Student: The target is an HPt domain-containing protein from Colwelliaceae, possibly just one domain of it. Its site is a helical surface with hydrophobic side chains among polar ones.

Target sequence: MNYTEQLDVNLLDGYLDSLGQDIVQQMLDLYIEQSKTYIEDIIDSIAQESQVLWQERCHKMKGATGSVGLLTAHAKLVAIEKLPGQWPEKSAFISELNEINKNAVTAFKVWLDSK

Starting minibinder, 74 residues: MSPERAARAARELARRLAGYSPLARRFLAVVAESIVSIPDEGARRRRIDIAVIIHVGLVGESEEKARRIYSPLR

How do they meet?

Tutor: All structures and outcomes here are computed, with nothing measured in an assay. From binder helix 2, Leu23, Phe27 and Val30 cover the target's stretch from Ile23 to Glu33. From helix 3, Arg47, Ile50 and Ile54 gather around target Tyr15 and Leu19, while Leu58 reaches target Ala64 and its neighbours. Each step is made from, and compared with, the incumbent, the best design so far.

Student: Step 1 is I54E+L58D. Binder Ile54 touches target Tyr15 and Met27, and Leu58 touches target Leu30, Tyr31, Ala64 and Val68. Would this disrupt binding?

Tutor: Yes, predicted binding suffers, and no reliable pose emerges. Burying carboxylates against hydrophobic residues is probably costly, though neither mutation is isolated.

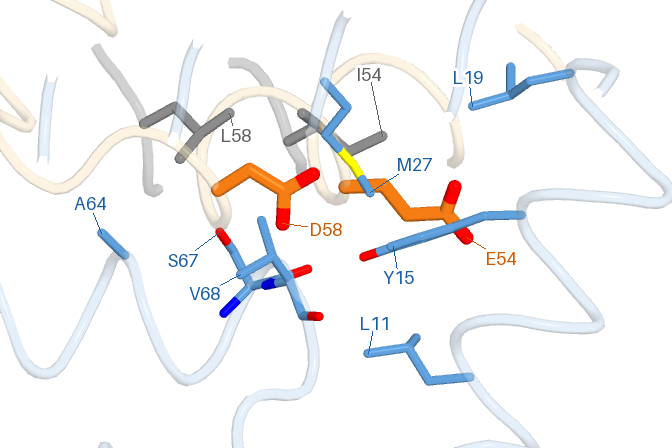
I54E+L58D is laid onto the earlier pose near target Tyr15, Met27 and Val68, with old side chains gray, new ones orange and target residues blue. Only one of the repeated predictions is pictured each time, with dashes for its possible hydrogen bonds; some don't hold up in repeat predictions, and the text doesn't count them.

Student: Step 2 is R47N+L58V. Binder Arg47 touches target Leu19 and hydrogen-bonds to the Ser18 backbone, while Leu58's backbone bonds to target Gln34 and Tyr38. Gain, loss or neutral?

Tutor: Neutral, as modelled, so the incumbent stays. Asn47 keeps target Leu19, and Val58 keeps target Leu30 and the bond to Gln34. A smaller hydrophobic residue seems adequate at 58.

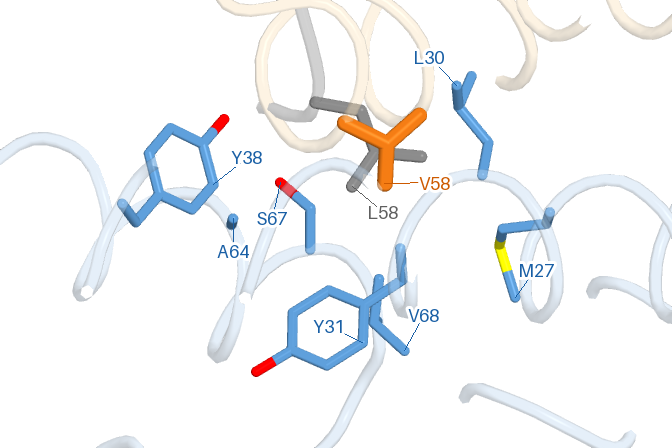
L58V is shown with target Leu30, Tyr31, Ala64 and Val68.

Student: Step 3 is R26L+S34E, in helix 2, where Arg26 grazes target Gln26 and Ser34 grazes target Ile23. Will the target be bound less tightly?

Tutor: Yes, less tightly, by prediction. The variant has no dependable placement, and such faint original contacts don't explain the loss.

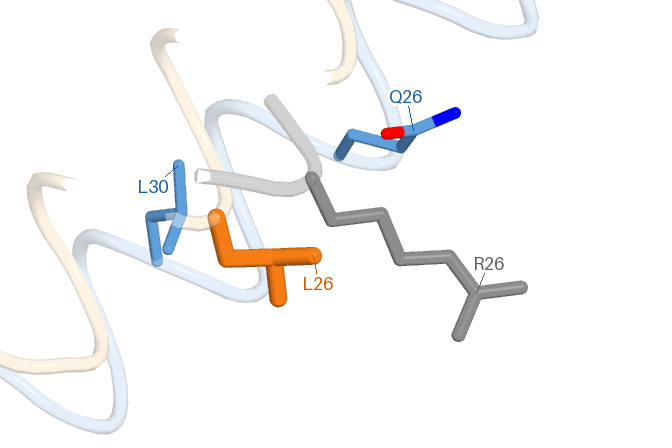
R26L appears beside target Gln26 and Leu30.

Student: Step 4 is L58T alone, replacing the leucine against target Leu30, Tyr31, Ala64 and Val68. Is it expected to keep, gain or lose binding?

Tutor: It is expected to lose binding, and its pose is uncertain. Threonine is shaped like the valine tolerated in step 2, so its polar hydroxyl is a likelier cause than its size.

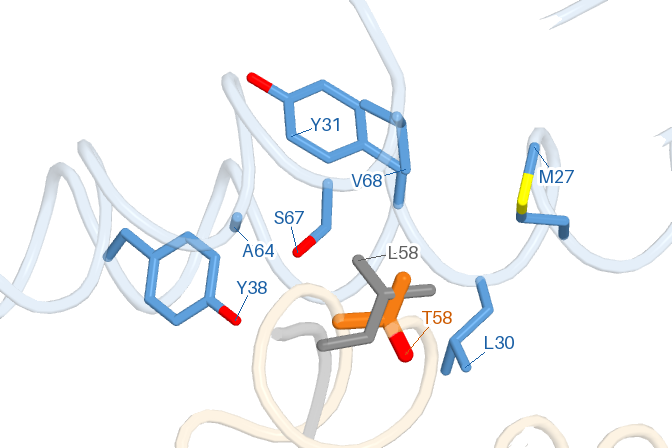
L58T is drawn among target Leu30, Tyr31, Ala64 and Val68.

Student: Step 5 is A24W+G57W. Ala24 in helix 2 brushes target Leu30, and Gly57 in helix 3 skims target Tyr38, Gly63, Ala64 and Ser67. Would these disrupt binding?

Tutor: Yes, computed binding is weaker, with no trustworthy pose. One or both positions probably lack room for tryptophan.

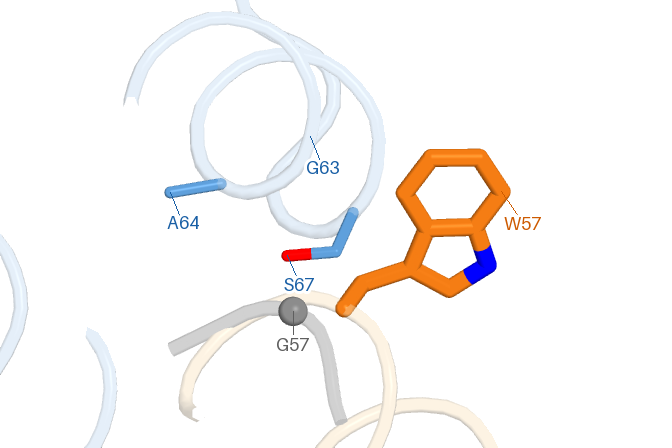
G57W is shown by target Gly63, Ala64 and Ser67.

Student: Step 6 is S34R+R47A. Binder Ser34 hardly reaches target Ile23, whereas Arg47 engages target Ser18 and Leu19. How would you label it: gain, loss or neutral?

Tutor: A large predicted gain, and this becomes the incumbent. Arg34 lies against target Leu19 and Ile23 and takes over the hydrogen bond to the Ser18 backbone, while Ala47 makes only glancing contact. Arginine's long stem and polar tip may serve this patch better from helix 2, but the credit belongs to the pair.

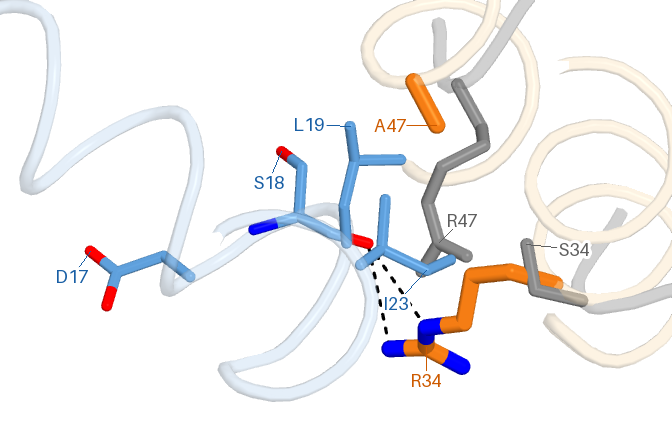
S34R+R47A appears with target Ser18, Leu19 and Ile23.

Student: Step 7 is I53R, at a helix 3 residue resting on target Ser67. Will the target be held less tightly?

Tutor: No, about equally tightly in the prediction, and the incumbent stands. Arg53 touches target Leu11 instead, apparently an even trade.

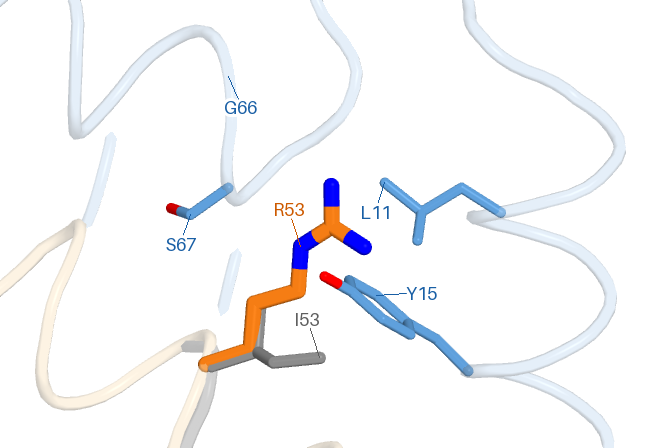
I53R is shown near target Leu11, Tyr15 and Ser67.

Student: Step 8 is F27M. Phe27, in helix 2, contacts target Ile23, Gln26, Met27 and Leu30. Should I expect binding to be kept, gained or lost?

Tutor: A gain is predicted, making this the incumbent. The pose shifts, and binder Met27 meets target Met27, Leu30 and Val68. Binder Leu23 exchanges target Glu33 for Gln34, Tyr38 and Ala64, while binder Ala24 and Leu58 leave target Leu30. A flexible hydrophobic chain may let the helices settle together better than a rigid ring does.

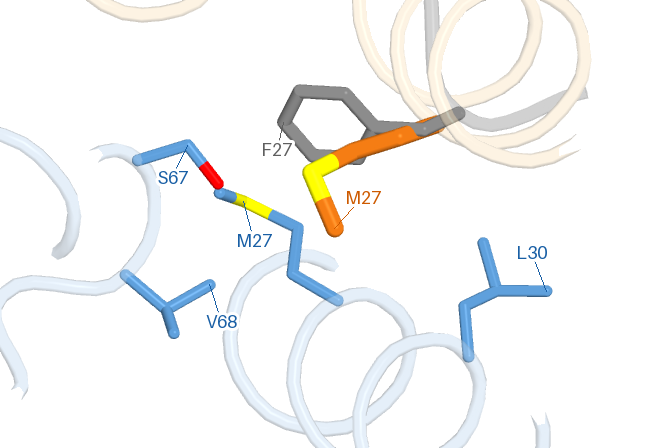
F27M is shown with target Met27, Leu30 and Val68, the old binder laid onto the new pose.

Student: Step 9 is R34K+L58M. Binder Arg34 now bonds to the backbone of target Leu19 and touches that residue and Ile23. Leu58 sits on target Ala64 and Ser67. Would this disrupt binding?

Tutor: No, predicted binding looks undisturbed, and the incumbent remains. Lys34 keeps the packing without the hydrogen bond, suggesting that bond is dispensable. Met58, still hydrophobic, meets target Gly63 and Ser67.

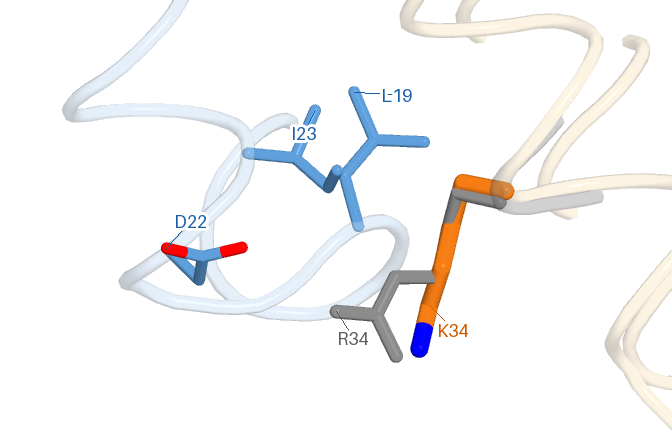
R34K is drawn beside target Leu19, Asp22 and Ile23.

Student: Step 10 is R46G+I50M, in helix 3. Arg46 brushes target Ser18, and Ile50 lies on target Tyr15, Ser18 and Leu19. Is that a gain, a loss or neutral?

Tutor: A large computed loss, leaving no credible pose. Glycine may destabilize the helix, or methionine may fit poorly; the two can't be separated here.

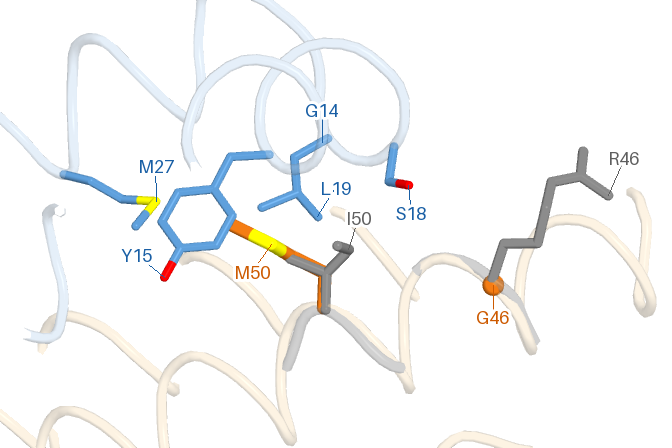
R46G+I50M is laid onto the earlier pose near target Tyr15, Ser18 and Leu19.

Student: Step 11 is P22R+V59E. Pro22 in helix 2 just reaches target Gln34, and Val59 in helix 3 has no lasting target contact. Will the target be bound less tightly?

Tutor: No, more tightly, as modelled, and both mutations join the incumbent. Arg22 forms a salt bridge with target Glu33, binder Val31 picks up target Met27, and Glu59 finds no steady partner. The charge pairing is a plausible reason, although P22R isn't examined alone.

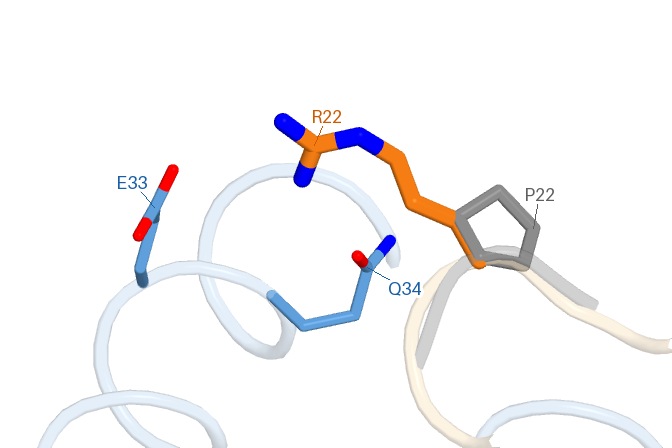
P22R appears with target Glu33 and Gln34.

Student: Step 12 is A7R+Y70H, in helices 1 and 4, where neither residue consistently touches the target. Is it likely to keep, gain or lose binding?

Tutor: It is predicted to keep it, and the incumbent is unchanged. The new residues also stay off the interface, which probably explains why.

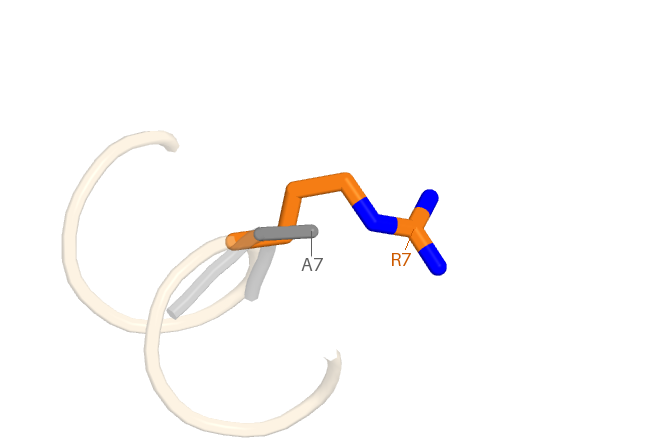
A7R is shown with no target residue close enough to draw.

Student: Step 13 is R45A+I50A, in helix 3. Arg45 has no stable target contact, and Ile50 rests on target Tyr15 and Leu19. Would these mutations disrupt binding?

Tutor: No, modelled binding holds about level, so the incumbent stays. Ala50 still touches both residues, though binder Leu23 loses target Ala64. Position 50 doesn't seem to need bulk.

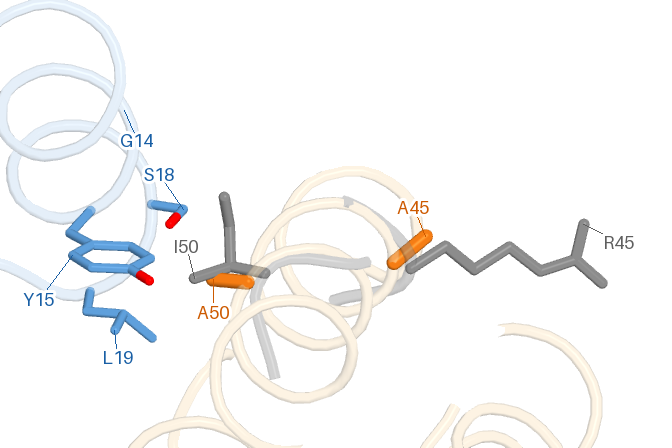
R45A+I50A is drawn with target Tyr15, Ser18 and Leu19.

Student: Step 14 is A47H+L58H. Binder Ala47 grazes target Ser18 and Leu19, and Leu58 contacts target Ala64 and Ser67. Which label fits: gain, loss or neutral?

Tutor: Loss, and a large one by prediction, with no reliable pose. A polar ring at 58 would fit the trouble seen with threonine, but His47 might also crowd the target.

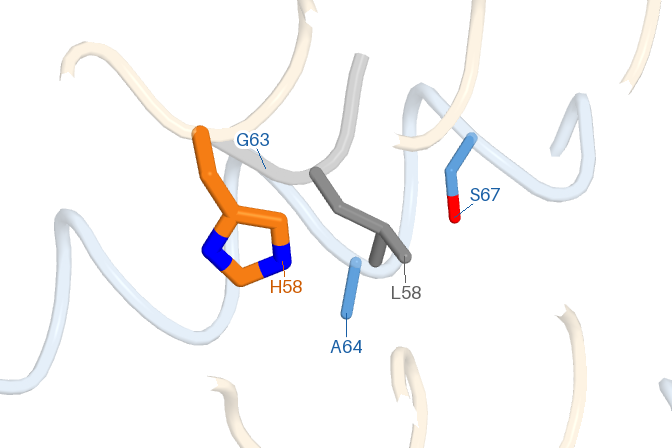
L58H is laid onto the earlier pose by target Gly63, Ala64 and Ser67.

Student: Step 15 is L23E+I38L. Binder Leu23 touches target Leu30, Gln34, Tyr38 and Ala64, while Ile38, in a loop, skims target Ser18. Will the hold on the target loosen?

Tutor: No, it is computed to be about as tight, and the incumbent stands. Glu23 keeps target Gln34 and Tyr38, adding a backbone hydrogen bond with Gln34 and a salt bridge to target Lys60. Leu38 still skims Ser18. Binder Ile53 gains target Leu11, but binder Met27, Val31 and Leu58 lose target Val68, Met27 and Ser67, respectively. New polar bonds may offset the lost packing.

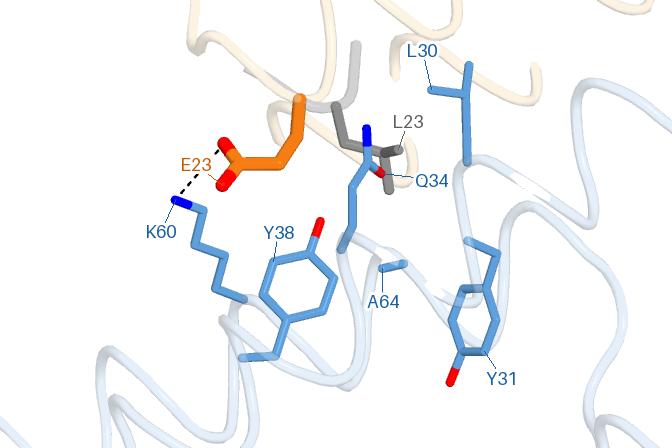
L23E is shown among target Gln34, Tyr38 and Lys60.

Student: Step 16 is I53L. Binder Ile53 now only brushes target Leu11 and Tyr15. Is binding expected to be kept, gained or lost?

Tutor: Kept, according to the prediction, with no change of incumbent. Leu53 is just as peripheral, which may be why. Binder Ile54 and Leu58 gain backbone hydrogen bonds with target Ser67, while Leu23 loses target Ala64.

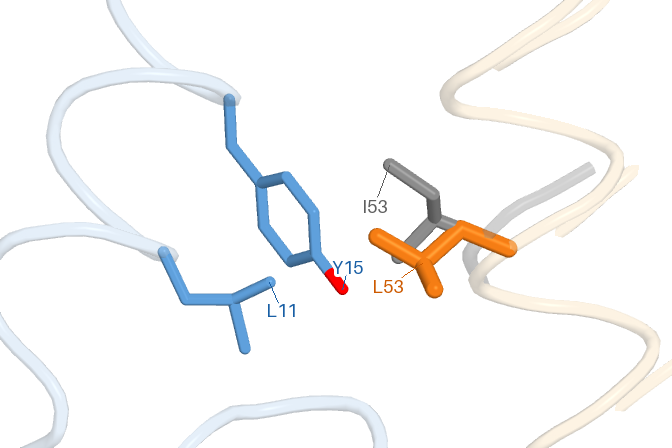
I53L appears beside target Leu11 and Tyr15.

Student: Step 17 is R22L+I50Q. Binder Arg22 pairs with target Glu33, and Ile50 lies against target Tyr15 and Leu19. Would this disrupt binding?

Tutor: No, predicted binding looks much the same, and the incumbent remains. Leu22 only grazes target Gln34, while Gln50 spreads over target Gly14, Tyr15, Ser18 and Leu19. Either that compensates for the missing salt bridge, or the bridge matters less than step 11 suggests.

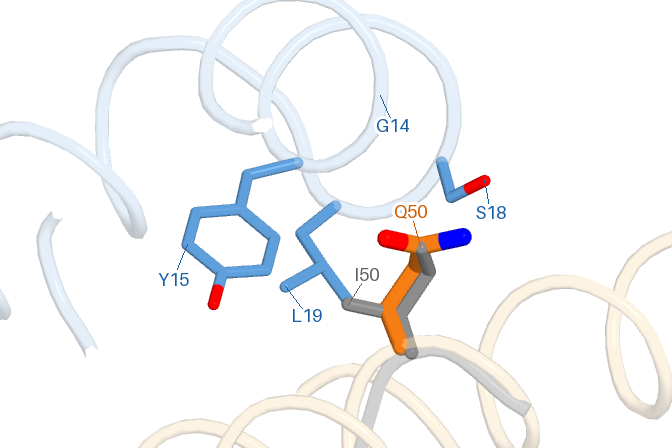
I50Q is drawn with target Gly14, Tyr15, Ser18 and Leu19.

Student: Which design is best overall?

Tutor: The incumbent from step 11, carrying P22R+F27M+S34R+R47A+V59E. Its predicted binding is far better than the start's, and its interface is modelled with confidence.

Its sequence: MSPERAARAARELARRLAGYSRLARRMLAVVAERIVSIPDEGARRRAIDIAVIIHVGLEGESEEKARRIYSPLR

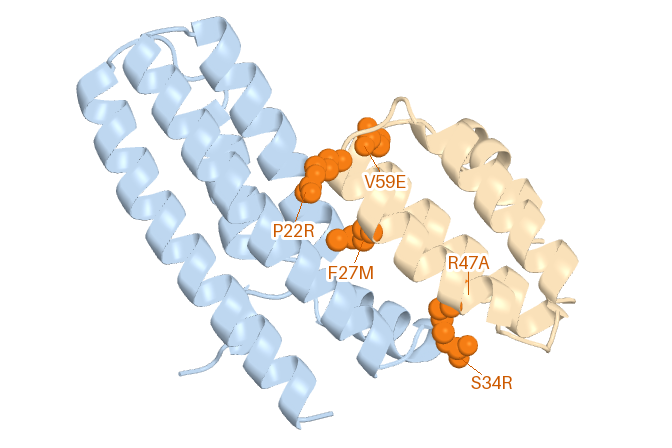
The whole complex shows the target in pale blue and the binder in pale orange, with side chains that differ from the start as orange spheres.

Student: What does this target want from a binder?

Tutor: The predictions favor a hydrophobic core presented by two helices. At binder 27, methionine is preferred to phenylalanine against target Met27, Leu30 and Val68. Binder Val30, Val31 and Ile54 extend that surface toward target Ile23, Leu19 and Tyr15. Position 58, by target Ala64 and Ser67, suits leucine, with valine or methionine tolerated in paired changes.

At the edges, they favor a long arginine or lysine at binder 34, over target Leu19 and Ile23, together with alanine at 47. Binder Arg22 and Arg26 pair with target Glu33, although Arg22 appears replaceable. Binder 23 accepts leucine, or a glutamate reaching target Lys60. Position 50 accepts isoleucine, alanine or glutamine, and 53 is permissive too.

They disfavor threonine at binder 58. The other warnings apply to pairs: acids at 54 and 58, tryptophans at 24 and 57, histidines at 47 and 58, R26L+S34E, and R46G+I50M.